Target, the head fiber protein from Hungatella (possibly a single domain of it): MERIKINEKLYDLVVNGVQLTDQGGKVIFQPAAATFAEVEVDVKATKAITVLDDAGEPILTRSDLVYAGRLTKDDNYIVGTEPVQIGADPESSDPITETRDVIGTVMIAEFRVPDLREQLAATQAQLAYVAMMGGIDLEEV

Starting minibinder, 83 residues: SPEIFRLFQRLLRLLGRIGDSPERQEMAFQILVKLVELMRKAGRAERGEPPANNRLTPEELAELRAVFRELLREQQEEYRRSQ

A model of the two together, with the target as the first chain:
């Protein structure tokens, strides 16, 4: 099962739960014991989102996205399928099965690329921070 | 983009005063990387081009690292002379 790391917390992804383009998009994951408010804190605070494979190895990292301000809890999401035995072959006794949807709760989080003004403000803040660390006065030129 | 140019000017002043701290110098380099990425983004927007990946390749980062070292040396030397 693939997982997504958001603000250092791991969430189980649903099948096709990573729907990101170069401009952002959405990720769909199971919150497990986390509440909506706890997930909201994580998506607001995270600096990167990382997809991990079954072995826990990172397979995708996006550090160029910010939370887009839309978080949805869906209690009726099809998270998988399961076989259900509906009978047996009267001659062979082999089970006869069909597939049934498994319904679960997911969170759907939207992420986007910051616009130019947002990136400029962040870069200016970073510059000011480095100057402050060094006791450096950067007057306007 | 006057705003990007102003940030470059502030970065150059920082480089002259930043001292020998490897940590602060590395943070300054990452600011330079971000400014170059912003110039690429602004240039694409000015040309009406679709959004694209503005990140530098490893080769480009190595070239920018060399430029950064030269800028650092020049700005620190200029600042020292002005004292």
């Amino acid at each position: 099962m693939e997982r997504i790391k958001i603000n250092e917390k791991l969430y189980d992804l649903v099948v096709n739960g990573v729907q990101l383009t170069d401009q952002g998009g959405k990720v769909i994951f199971q919150p497990a014991a986390a509440t909506f408010a706890e997930v909201e804190v994580d998506v607001k605070a995270t600096k990167a989102i990382t997809v991990l494979d079954d072995a826990g190895e990172p397979i995708l990292t996006r550090s160029d996205l910010v939370y887009a301000g839309r978080l949805t809890k869906d209690d009726n999401y099809i998270v998988g399928t399961e076989p259900v035995q509906i009978g047996a072959d009267p001659e062979s006794s082999d089970p006869i099965t069909e597939t049934r949807d498994v319904i679960g709760t997911v969170m759907i989080a939207e992420f986007r690329v910051p616009d130019l003004r947002e990136q400029l403000a962040a870069t200016q803040a970073q510059l000011a921070y480095v100057a402050m660390m060094g006791g450096i006065d950067l007057e306007e030129v | 983009s006057p705003e990007i140019f102003r940030l470059f000017q502030r970065l150059l002043r920082l480089l002259g005063r930043i001292g020998d701290s490897p940590e602060r110098q590395e943070m300054a380099f990452q600011i330079l990387v971000k400014l170059v990425e912003l110039m690429r983004k602004a240039g694409r927007a000015e040309r009406g081009e679709p959004p694209a990946n503005n990140r530098l390749t490893p080769e480009e980062l190595a070239e920018l690292r060399a430029v950064f070292r030269e800028l650092l040396r020049e700005q620190q030397e200029e600042y020292r002379r002005s004292q």

The site was a largely hydrophobic, mostly helical stretch near the target's C-terminus. Binder helix 1 lay against target T123, Q124, L127, V130 and A131 and reached the tail residues I136, L138 and V141. Binder helix 2 ran alongside, covering the target from P114 to G134, and the binder loop that followed met target Q23. All structures and outcomes here were computed rather than measured, so even a plausible effect on binding is only a prediction. Each design was made from, and compared with, the best sequence so far, called the parent sequence.

The first design combined two replacements in binder helix 2, L38M and A45E. L38 had rested against target L116, Q119 and L120, while A45 had no lasting contact with the target. The pair was predicted to boost binding, and both entered the parent sequence. M38 kept the leucine's partners and added target T123, whereas E45 only grazed target L116. Binder K41 traded its hydrogen bond to the backbone of target P114 for contact with D115, and binder E3 and N53 met target L120 and D22, respectively. The longer, more flexible methionine may have filled this patch better, but the two replacements were not tested separately.

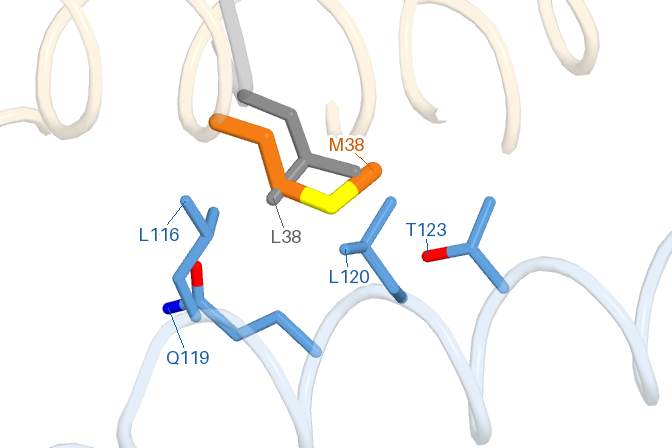
Binder L38M beside target L116, Q119, L120 and T123, with the old side chain in gray, the new one in orange and target residues in blue. Here and below, any dashes link polar atoms that lie close in one sampled model; the text follows the consensus of the predictions, so the two can differ.

In binder helix 1, L7V shortened a leucine that sat against target T123 and Q124. This was expected to hurt badly, and the parent sequence stayed as it was. The binder could no longer be placed reliably on the target. Valine has less reach than leucine and is less suited to a helix, and either property could have contributed.

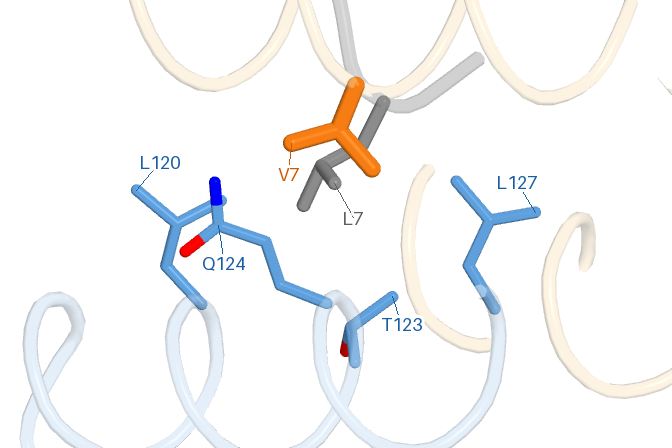
Binder L7V with target L120, T123, Q124 and L127.

R6K and L11A were made together, also in helix 1. Binder R6 had only brushed target V141, while L11 had leaned on target L127. The design was predicted to diminish binding sharply and was set aside, with no dependable model of the complex. Since lysine preserved the charge at a marginal position, the loss of the leucine's hydrophobic bulk seemed the likelier cause, though it was not isolated.

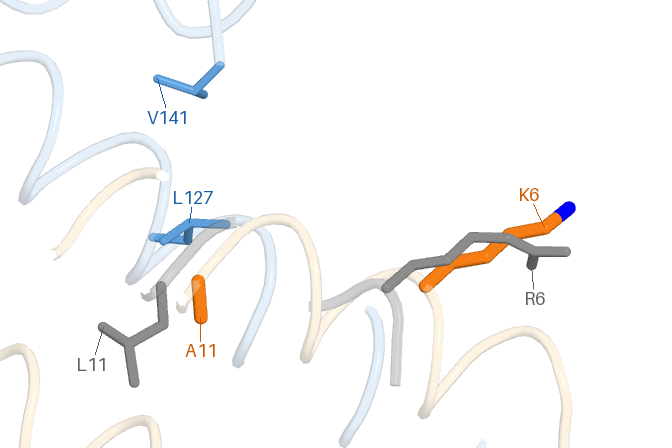
Binder L11A and R6K with target L127 and V141.

M38R put an arginine where the binder's methionine contacted target L116, Q119, L120 and T123. The prediction was that it would greatly diminish binding, so M38 remained. No trustworthy bound arrangement emerged. Arginine is long and flexible too, but burying its charged tip against the target's leucines would probably be costly.

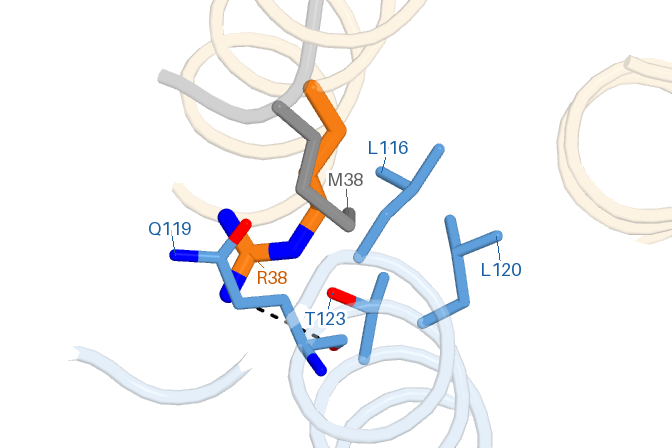
Binder M38R with target L116, Q119, L120 and T123.

L7Q placed a polar amide at the binder position that lay against target T123 and Q124. It was expected to hurt severely and was not kept. Q7 still touched target Q124 but met L127 in place of T123, and binder K41 regained its hydrogen bond to the backbone of target P114. Taken with L7V, this suggested that the position needed both reach and a nonpolar side chain: valine lacked the first and glutamine the second.

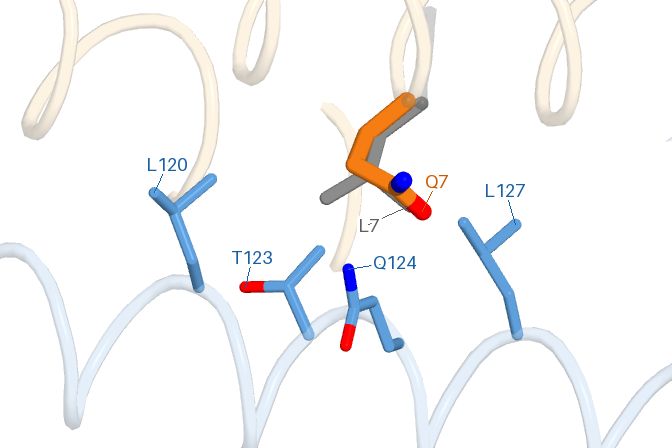
Binder L7Q with target L120, T123, Q124 and L127.

A62E changed an alanine in binder helix 3 that made no regular contact with the target. This replacement was expected to help, and it joined L38M and A45E in the parent sequence. E62 had no steady partner on the target either, so the contacts did not explain the gain. An effect on the binder's own fold or overall charge was possible.

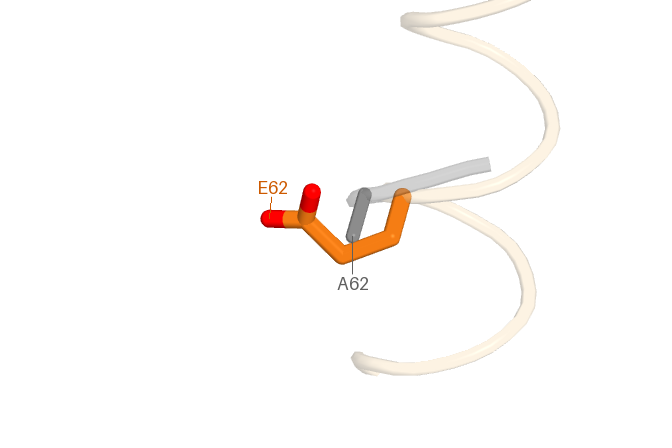
Binder A62E, with no target residue near enough to be drawn.

R10L exchanged a helix 1 arginine, which lay on target L127, for a purely hydrophobic residue. Binding was predicted to stay about the same, and the parent sequence kept R10. L10 made only glancing contact with target L127, L138 and E140, while binder L7 picked up target L120 and binder L35 picked up target T123. The positive charge was apparently dispensable here, or the packing gained elsewhere made up for it.

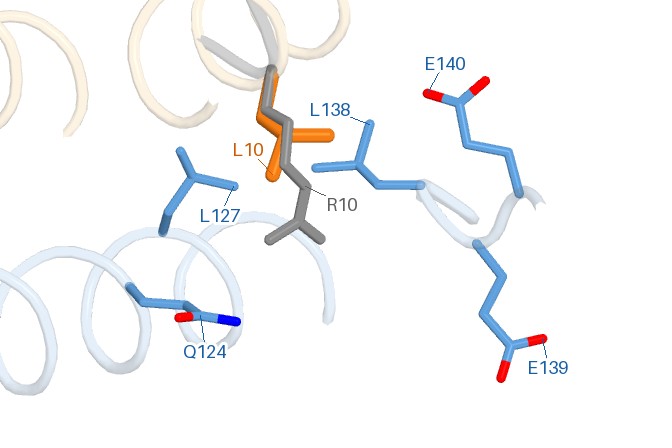
Binder R10L with target Q124, L127, L138, E139 and E140.

R55K lay in the binder loop after helix 2. There the arginine formed salt bridges with target D22 and D64, and also pressed against D64 and the like-charged target R62. The swap was predicted to diminish binding and was dropped. K55 held on to target D64, salt bridge included, but lost D22 and R62. Arginine's broad guanidinium group could probably span both aspartates in a way that lysine's single amine could not.

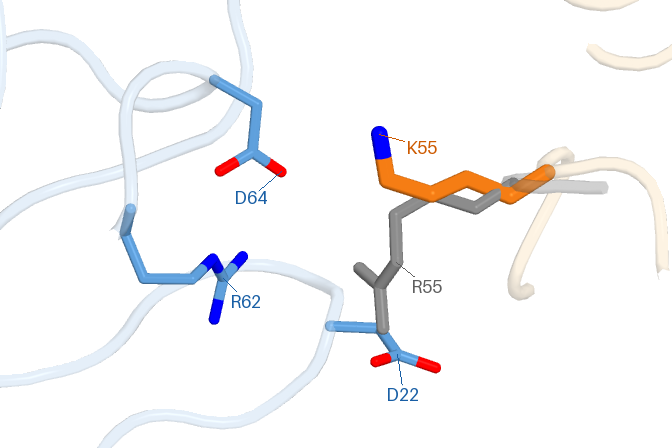
Binder R55K with target D22, R62 and D64.

L14M altered a helix 1 leucine nestled among target V130, A131, I136 and L138. It was expected to hurt a great deal, and L14 was retained. The modelled complex was too uncertain to show new contacts. This hydrophobic cluster may have required the compact, branched shape of leucine, which an unbranched methionine would not reproduce despite its similar size and chemistry.

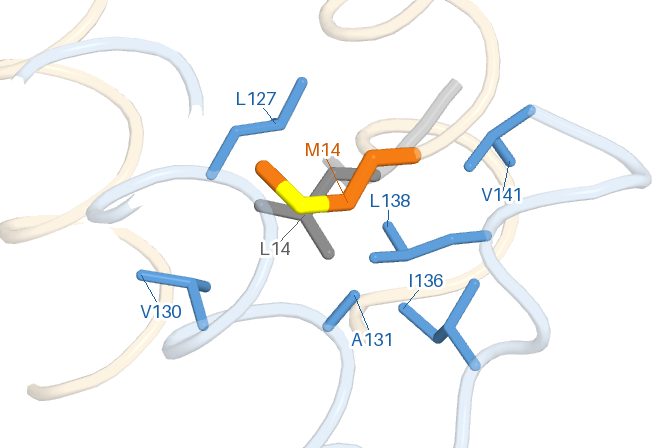
Binder L14M with target L127, V130, A131, I136, L138 and V141.

Another design paired L7V with R55K, changing both the binder leucine on target T123 and Q124 and the binder arginine bridging target D22 and D64. Together they were predicted to diminish binding drastically, and neither was kept. The binder had no convincing position on the target. The result matched the single replacements, of which L7V alone had been enough for a large predicted loss.

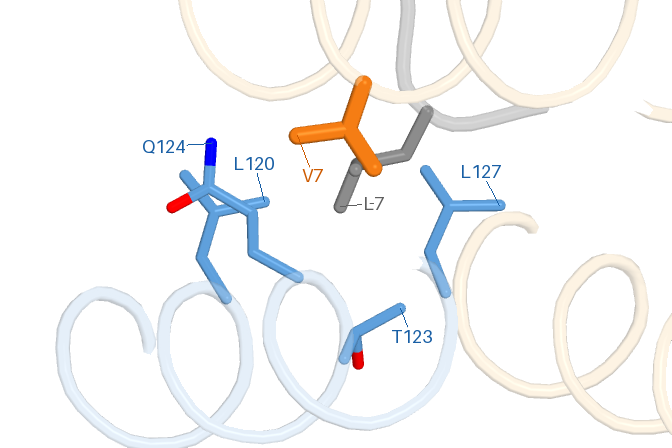
Binder L7V with target L120, T123, Q124 and L127.

I4M and I18N changed opposite ends of binder helix 1. I4 had lightly touched target L116 and L120, and I18 had done the same with target V130 and I136. The combination was expected to hurt heavily and was discarded. With no reliable complex, the cause stayed open. Asparagine is polar and a poor helix former, so it may have disturbed the hydrophobic edge or the binder's fold, but I4M could also have contributed.

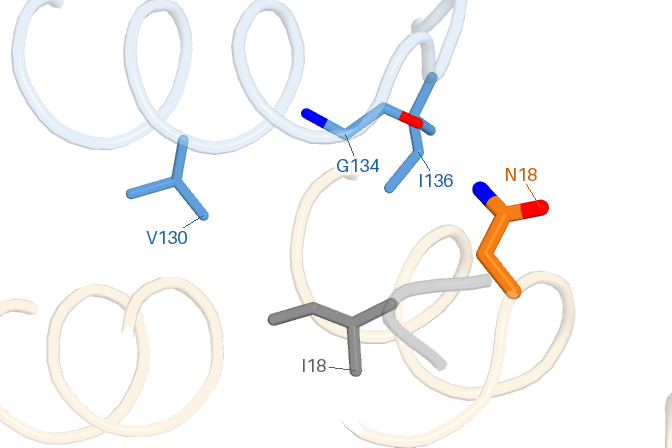
Binder I18N with target V130, G134 and I136, the variant overlaid on the parent sequence's pose.

L11P and R17K came as a pair in the same helix. In this parent sequence, binder L11 only skimmed target L127, and R17 rested on target I136. The replacements were predicted to diminish binding steeply, leaving the parent sequence unchanged, and no credible binding mode was found. Proline lacks the backbone hydrogen that a helix needs, so L11P was the natural suspect, although the share of R17K was unknown.

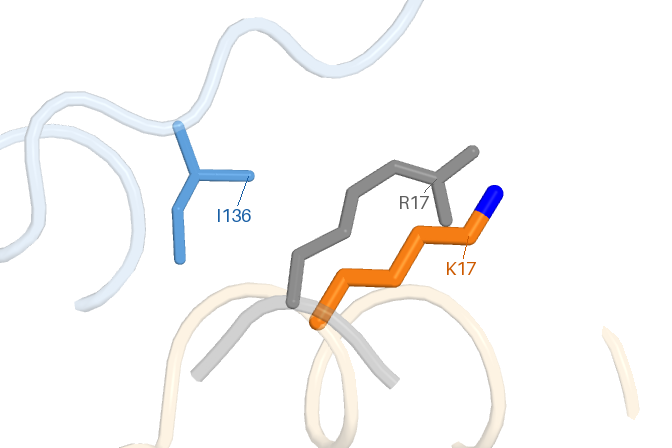
Binder R17K with target I136, the variant overlaid on the parent sequence's pose.

K34N replaced a lysine in binder helix 2 that had only faint contact with target S63 and T123. It was predicted to boost binding and was carried into the parent sequence. N34 formed a hydrogen bond with target Q126. Contacts also shifted along helix 1: binder R10 and R13 met target V141, and binder R17 formed a salt bridge with target E140, while binder L14 lost target I136 and L138. The short amide seemed well placed to pair with the glutamine, though the rearrangement at the target's tail may have mattered too.

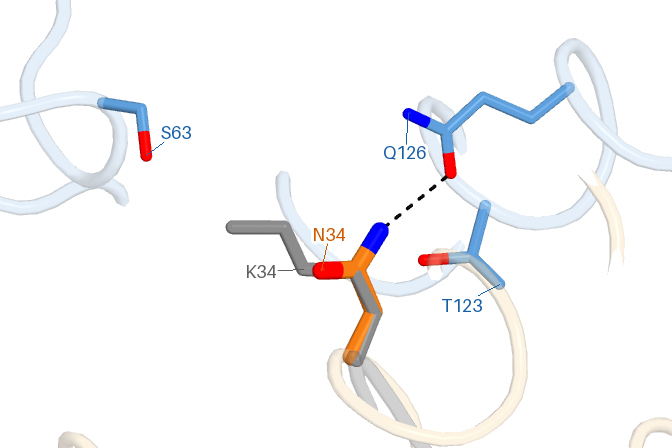
Binder K34N with target S63, T123 and Q126.

R10M was then combined with R55K. Binder R10 now lay against target L127 and V141, and R55 still bridged target D22 and D64 beside R62. This design was expected to hurt and was not adopted. M10 merely grazed target L127 and L138, and K55 scarcely reached target D64. Binder L7 and L11 gained contact with target L127, but binder R13 lost target V141 and binder I18 lost target V130. Given the earlier result for R55K alone, the missing salt bridges could have accounted for the decline.

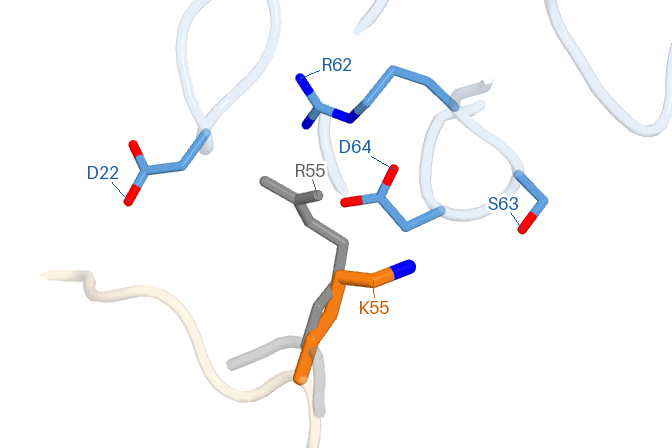
Binder R55K with target D22, R62, S63 and D64.

R10E and M38V reversed the charge of the binder residue on target L127 and V141 and shortened the one on target L116, Q119, L120 and T123. The two were predicted to diminish binding, so the parent sequence stood. V38 reached only target Q119 and L120, and E10 just brushed target L127 and L138. Among other shifts, binder R17 lost its salt bridge with target E140, and binder R13 left target V141 for a hydrogen bond to the backbone of L138. Reduced coverage by valine and a new negative charge near the target's acidic tail were both plausible causes.

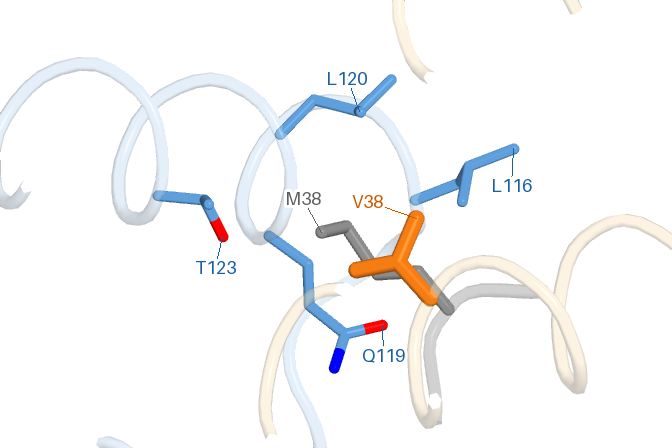
Binder M38V with target L116, Q119, L120 and T123.

M38S put a small polar residue in place of the binder methionine spanning target L116, Q119, L120 and T123. It was expected to hurt, and the methionine stayed. S38 kept only tenuous contact with target L116, Q119 and L120. Binder I4 and L7 settled onto target L120, while binder R10 and R13 lost target V141. Serine probably left the patch underfilled, which appeared less damaging than introducing the bulk and charge of arginine.

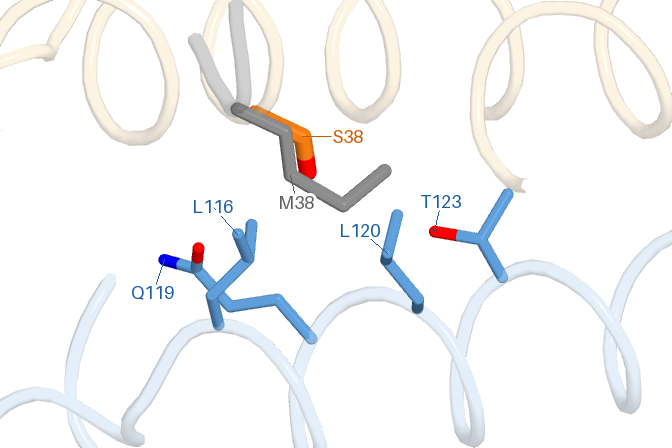
Binder M38S with target L116, Q119, L120 and T123.

The best design overall carried L38M, A45E, A62E and K34N, which together were predicted to boost binding greatly over the start, with a confidently modelled interface. Its sequence was: SPEIFRLFQRLLRLLGRIGDSPERQEMAFQILVNLVEMMRKAGREERGEPPANNRLTPEELEELRAVFRELLREQQEEYRRSQ

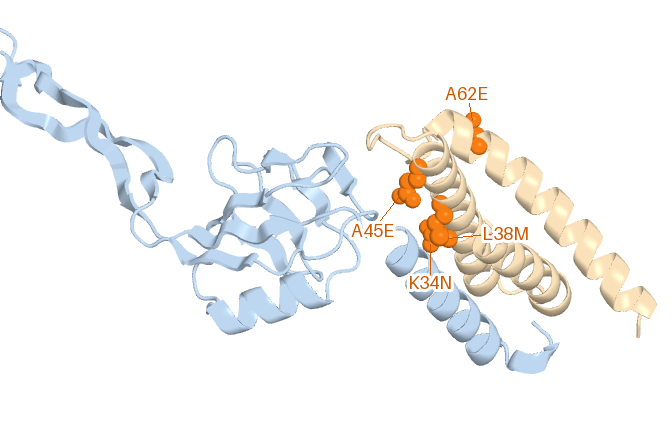
The whole final complex, with the target in pale blue, the binder in pale orange and side chains that differ from the start as orange spheres.

The predictions favored a binder that laid two helices along the target's hydrophobic stretch with closely fitted side chains. On helix 1, that meant leucine at position 7 against target T123 and Q124, and leucine at 14 against target V130 and A131. On helix 2, it meant a long, uncharged methionine at 38 across target L116, Q119, L120 and T123, and an asparagine at 34 to hydrogen bond with target Q126. Binder M27 and I31, never varied, covered the target between Q126 and M133. In the binder loop, arginine was preferred at 55 to engage both target D22 and D64. Glutamate at binder position 62 was favored for reasons the contacts did not show, E45 was never assessed alone, and position 10 tolerated leucine.

The predictions disfavored a shorter or polar residue at binder position 7, a small or positively charged one at 38, and even the conservative replacements L14M and R55K. Binder I4, L11 and I18 also looked best left alone, and proline best kept out of helix 1, although that evidence came only from paired replacements.